The target was a bacterial bAvd-like domain-containing protein, or possibly one domain of it.

Target sequence: MALGRRGDPGCKRSLTSTEKFPRAFRLTVTQRLIDAALDLQEALFKAQNQRGAPRLNALRQADAALNHLRLYLRLAYDWRWLNAGQYEHVSGMVAELGRLLGGWLKQSAR

The site was a largely helical surface, and the binder was a nanobody of 115 residues.

Starting design: QLQLVESGGGLVQAGGSMRLSCAASRNIAPYVLGWHRQAPGKQRELVAKIRARGTDYADSVKGRFTISRDNTKNTVYLQMNSLKVEDTAVYYCAATDPLYGETYWGQGTQVTVSS

On the target, Leu73, Tyr77, Tyr87 and Ser91 offered packing surfaces, while Arg70, Arg74, Glu88 and the loop residue Arg80 supplied charge. Numbering ran sequentially along each chain, with no antibody scheme. Every structure and every judgment of binding here came from prediction, not measurement.

The starting sequence served as the first working design. Leu99Asp+Tyr100Gln changed the binder's CDR3, where Leu99 had lain against target Arg70, Leu73, Tyr87 and Ser91, its backbone hydrogen-bonded to Arg70, and Tyr100 had rested on that arginine. After these swaps, the binder showed a predicted loss in affinity. No reliable pose emerged. Burying a carboxylate in place of leucine was probably costly, though the swaps were not separated.

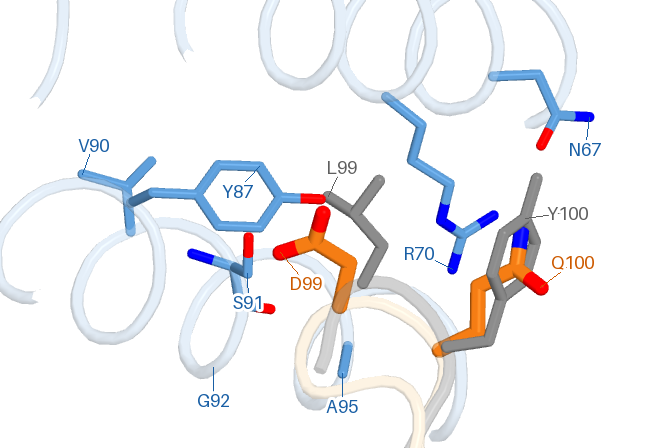
Leu99Asp+Tyr100Gln laid onto the earlier pose, with old side chains gray, new ones orange and target residues, including Arg70, Tyr87 and Ser91, blue. Each close-up shows one of several predicted models, with close polar atoms joined by dashes; the discussion ignores those that don't recur across predictions.

Leu99Tyr put an aromatic ring where the leucine had met target Arg70, Leu73, Tyr87 and Ser91. Its computed affinity came out behind that of the working design. The variant could not be placed with confidence, perhaps because tyrosine was too large for that space.

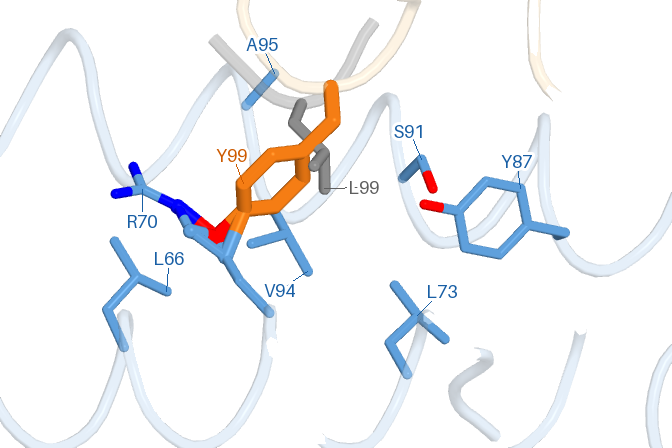
Leu99Tyr among target Arg70, Leu73, Tyr87 and Ser91.

Arg51Ala shortened a CDR2 residue that had packed against target Glu88 and formed a salt bridge with it. According to the prediction, this variant bound better, and it became the working design. Ala51 only grazed Glu88, but a salt bridge appeared between binder Asp97 and target Arg74. Removing the long arginine may have let the loops settle more favorably, outweighing the lost charge pair.

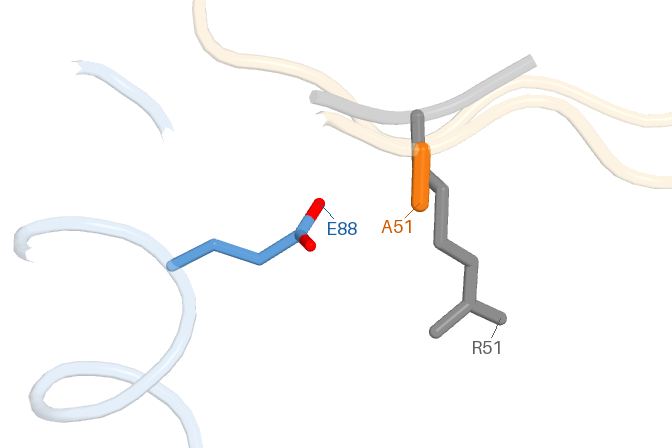
Arg51Ala beside target Glu88.

Ala29Val enlarged a CDR1 residue that, in this working design, just brushed target Tyr77. The variant was expected to bind more weakly. Its position on the target was uncertain; a side chain branching so near the backbone may have suited the loop poorly.

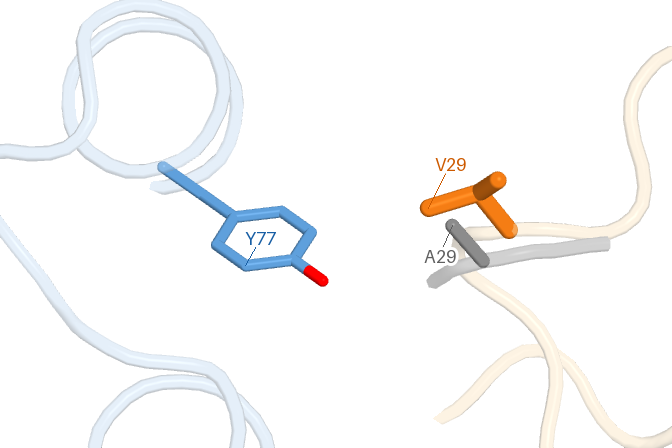
Ala29Val beside target Tyr77.

Tyr100Thr removed the CDR3 ring that leaned on target Arg70. There was reason to expect that binding was neither stronger nor weaker, and the working design kept tyrosine. Thr100 still lay against Arg70, suggesting that this contact did not require an aromatic ring.

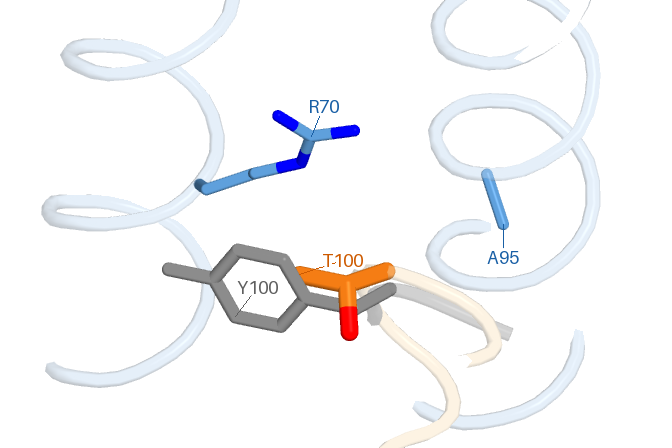
Tyr100Thr with target Arg70 and Ala95.

Leu99Tyr was tried again, now alongside Ala51, where the leucine had touched target Arg70, Leu73, Arg74 and Ser91. So edited, the binder was predicted to bind far less strongly than the working design. It found no dependable pose, again consistent with a space too tight for the ring.

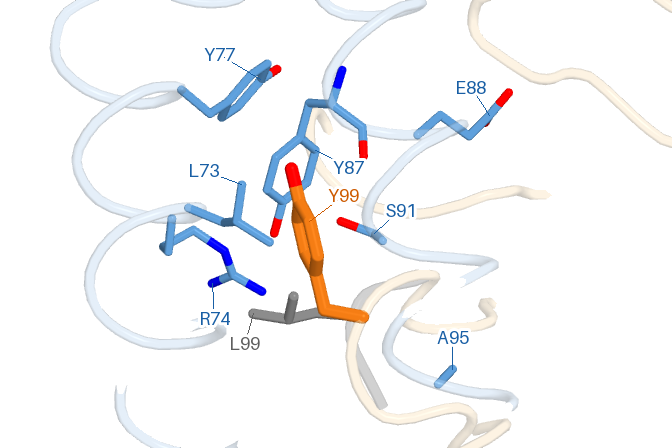
Leu99Tyr laid onto the earlier pose, near target Leu73, Arg74, Tyr87 and Ser91.

Tyr100Asp put an acid where the binder's tyrosine had rested on target Arg70. After the swap, modelled affinity fell below that of the working design. A salt bridge might have seemed likely, but no trustworthy pose supported one. The short carboxylate may have shed water without reaching a good pairing geometry.

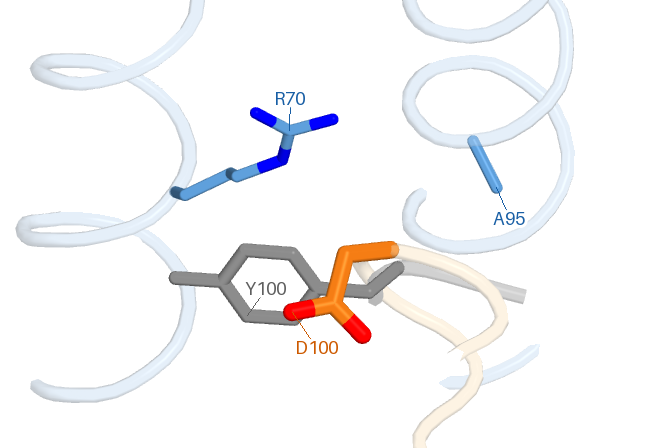
Tyr100Asp with target Arg70 and Ala95.

Pro30Trp+Leu99Asp altered CDR1 and CDR3 together. Pro30 had sat against target Tyr77 and Tyr87, and Leu99 against Arg70, Leu73, Arg74 and Ser91. Set against the working design, the variant's predicted affinity came out far behind. Its contacts could not be assigned, and either the bulky indole or the charge replacing leucine could have been responsible.

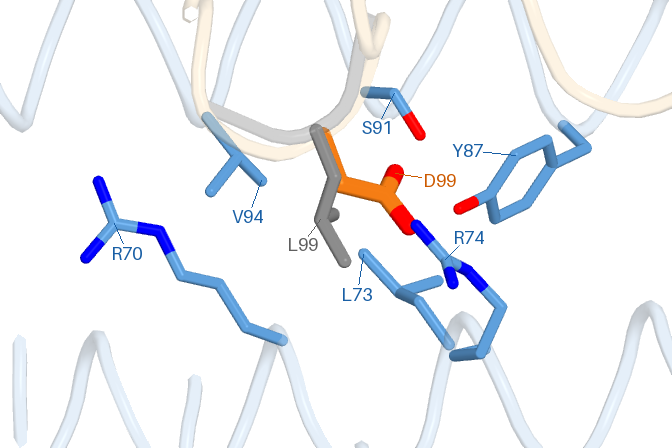
The Leu99Asp swap laid onto the earlier pose, among target Arg70, Leu73, Arg74 and Tyr87.

Pro98His replaced the CDR3 proline that lay on target Tyr87 and Ser91. The prediction had this variant binding far worse than the working design. No clear arrangement emerged. Proline probably supplied both a compact contact and a rigid backbone that positioned the neighboring leucine.

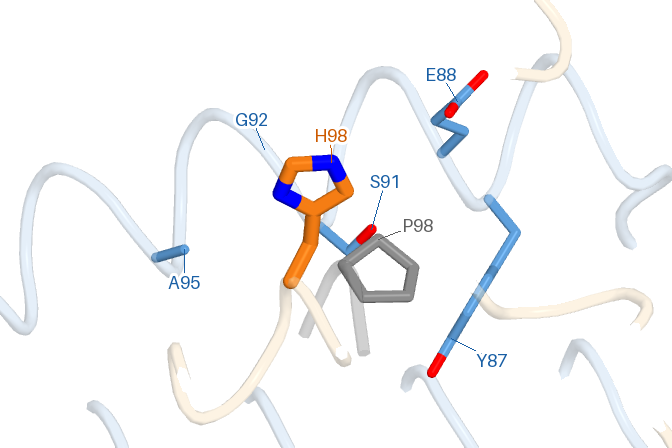
Pro98His near target Tyr87, Glu88 and Ser91.

Pro98Gln+Leu99Trp changed adjacent CDR3 residues that together had covered target Arg70, Leu73, Arg74, Tyr87 and Ser91. Compared with the working design, the variant was expected to bind much more weakly. Its placement was unresolved. A loosened loop and an oversized ring were both plausible causes, and neither was isolated.

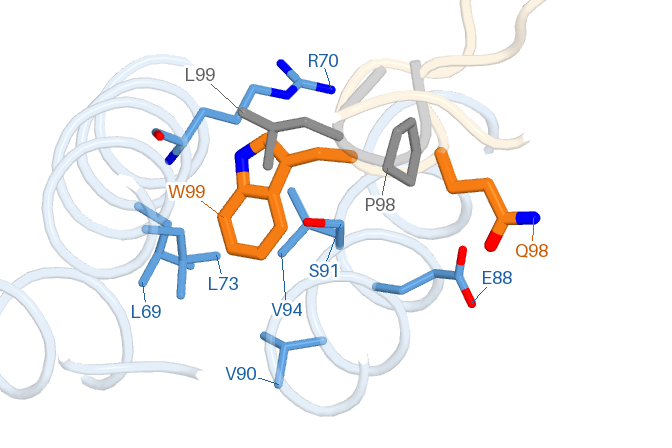
Pro98Gln+Leu99Trp laid onto the earlier pose, near target Arg70, Leu73, Glu88 and Ser91.

Val32Ile added a carbon to a CDR1 side chain in contact with target Glu88. There was reason to expect stronger binding, and the swap joined Ala51 in the working design. Ile32 met the same glutamate, and its extra reach may have fitted it more closely to that residue's nonpolar stem.

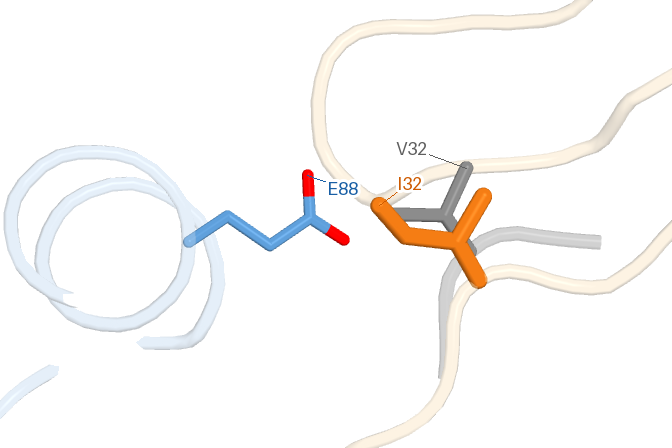
Val32Ile beside target Glu88.

Ala29Asp introduced a charge in CDR1, where the alanine's backbone was by then hydrogen-bonded to target Tyr77. With this swap, the binder was predicted to bind more strongly, and Asp29 was carried forward. It packed against Tyr77, hydrogen-bonded to it and formed a salt bridge with target Arg80, a pairing unavailable to valine. These gains apparently outweighed the loss of the contacts that binder Asp97 and Leu99 had made with target Arg74.

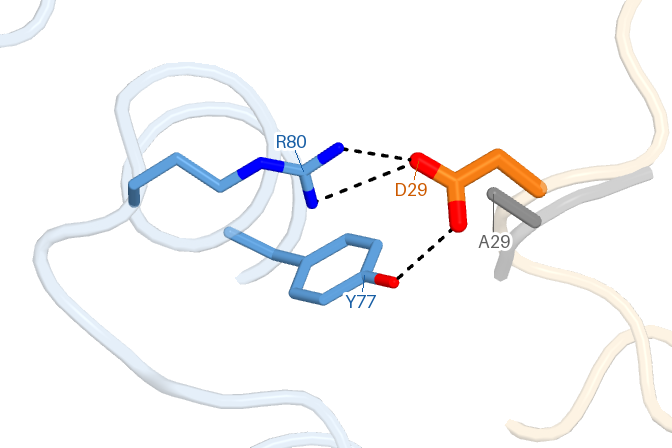
Ala29Asp with target Tyr77 and Arg80.

Ile32Val restored the smaller residue where the binder's isoleucine had pressed on target Glu88. After the reversal, the binder showed a computed loss in affinity, so isoleucine stayed. Val32 scarcely reached Glu88, supporting the idea that side-chain length mattered here.

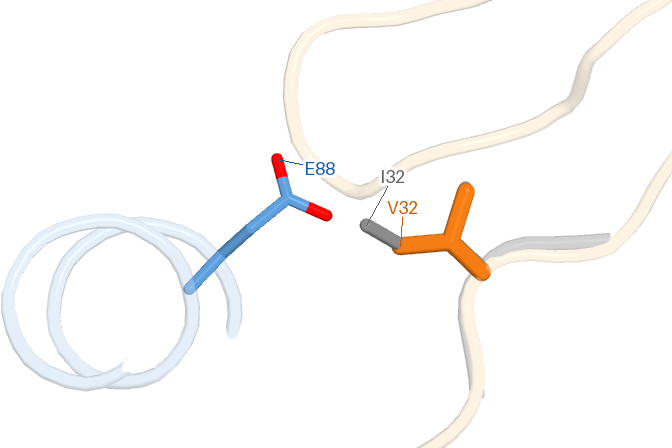
Ile32Val beside target Glu88.

Leu99Thr put a small polar residue where the leucine had packed on target Arg70, Leu73, Tyr87 and Ser91, with a backbone hydrogen bond to Arg70. Its predicted affinity came out far behind the working design's. Thr99 still touched Arg70, Tyr87 and Ser91 and gained a backbone-to-backbone hydrogen bond with target Ala95, but lost Leu73 and the bond to Arg70. The new bond apparently could not replace leucine's nonpolar fit.

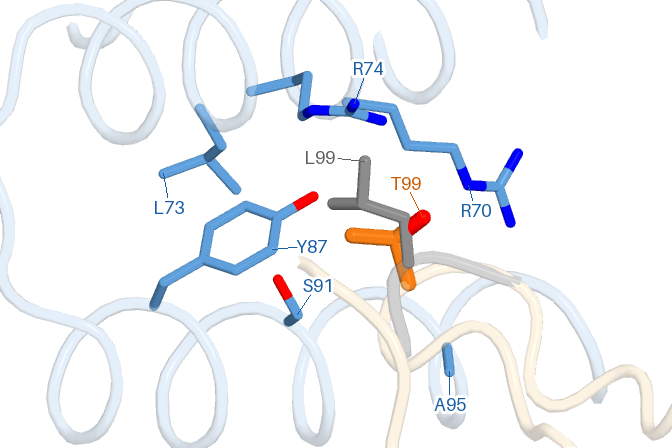
Leu99Thr among target Arg70, Leu73, Tyr87, Ser91 and Ala95.

Tyr100Arg placed a positive charge at the CDR3 position resting on target Arg70. According to the prediction, the variant bound worse than the working design. Arg100 kept that contact and hydrogen-bonded to target Asn67, but repulsion between the closely spaced arginines probably cost more than the bond returned.

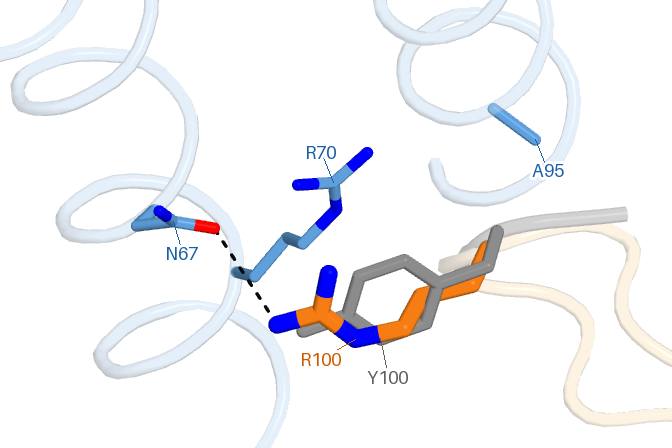
Tyr100Arg with target Asn67, Arg70 and Ala95.

Ala51Ser+Arg53Lys changed CDR2 residues that had each only skimmed target Glu88. The variant was expected to bind more tightly, and both swaps entered the working design. Ser51 remained at the fringe of Glu88, while Lys53 made no lasting contact with the target. The contacts did not explain the gain, and neither swap could be credited alone.

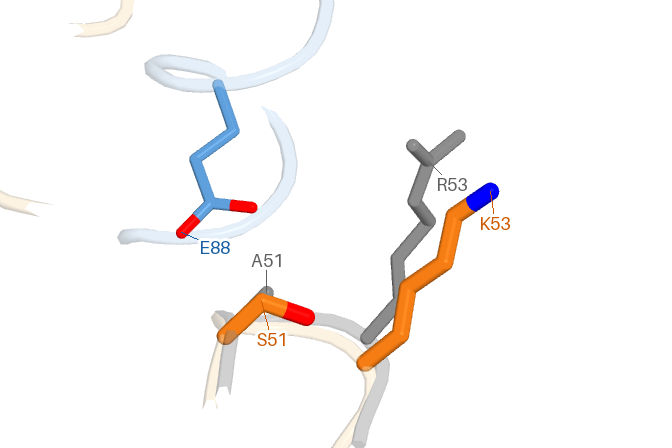
Ala51Ser+Arg53Lys near target Glu88.

Pro30Gln replaced the CDR1 proline, which then lay against target Arg74 and Tyr77. There was reason to expect weaker binding than with the working design. Gln30 kept Arg74 but lost Tyr77, suggesting that the flexible polar side chain fitted less well than the compact ring.

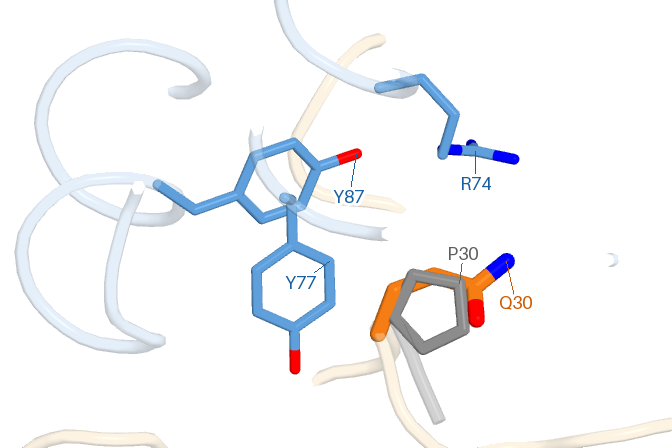
Pro30Gln with target Arg74, Tyr77 and Tyr87.

Pro30His put an imidazole where the same proline had met target Arg74 and Tyr77. Edited this way, the binder was predicted to bind less strongly, and proline stayed. His30 touched both residues, reached target Tyr87 and hydrogen-bonded to Arg74. These richer contacts did not explain the loss, which may have reflected proline's role in shaping the loop.

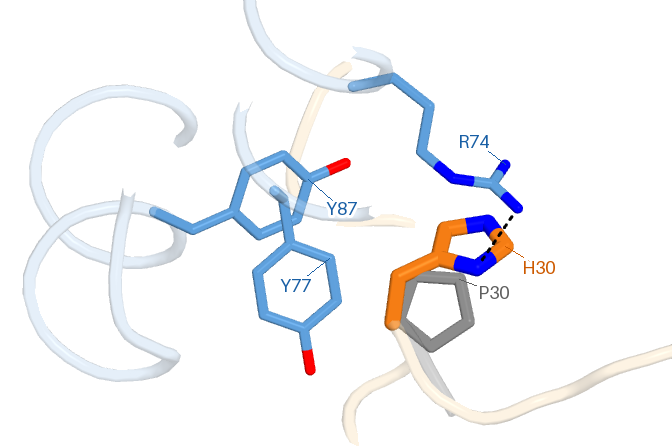
Pro30His with target Arg74, Tyr77 and Tyr87.

The best design overall carried Ala29Asp+Val32Ile+Arg51Ser+Arg53Lys relative to the start. It was predicted to bind far better than the starting design, with moderate confidence in the modelled interface.

Final design: QLQLVESGGGLVQAGGSMRLSCAASRNIDPYILGWHRQAPGKQRELVAKISAKGTDYADSVKGRFTISRDNTKNTVYLQMNSLKVEDTAVYYCAATDPLYGETYWGQGTQVTVSS

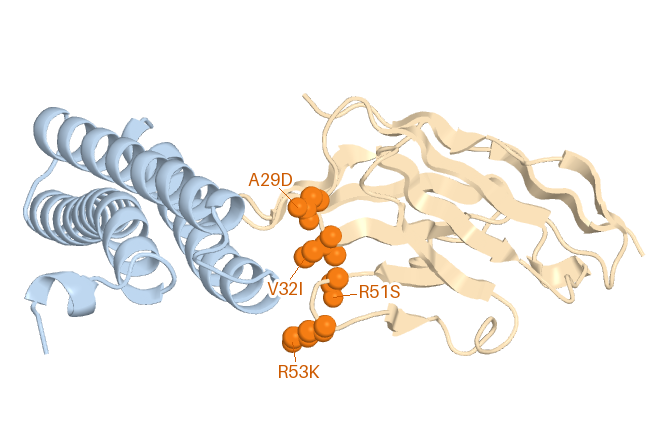
The whole final complex, with the target pale blue, the binder pale orange and side chains that differ from the start as orange spheres.

The predictions favored a binder whose CDR3 set Pro98 and Leu99 on the target patch of Arg70, Leu73, Tyr87 and Ser91. Histidine at binder position 98 and tyrosine or threonine at 99 fared worse, as did paired swaps that put aspartate or tryptophan at 99. Position 100 accepted neutral tyrosine or threonine against target Arg70, but neither aspartate nor arginine.

In CDR1, the predictions favored aspartate at 29 to engage target Tyr77 and Arg80, proline at 30 against Arg74 and Tyr77, and isoleucine at 32 to reach Glu88. In CDR2, binder Ala52 lay on target Ala84 and Glu88 and hydrogen-bonded to the latter through its backbone, though it was never varied. A small residue at 51 was preferred to arginine, most of all serine together with Lys53. The changes to avoid were those that gave up the interface prolines or the fitted leucine, even in exchange for a new hydrogen bond.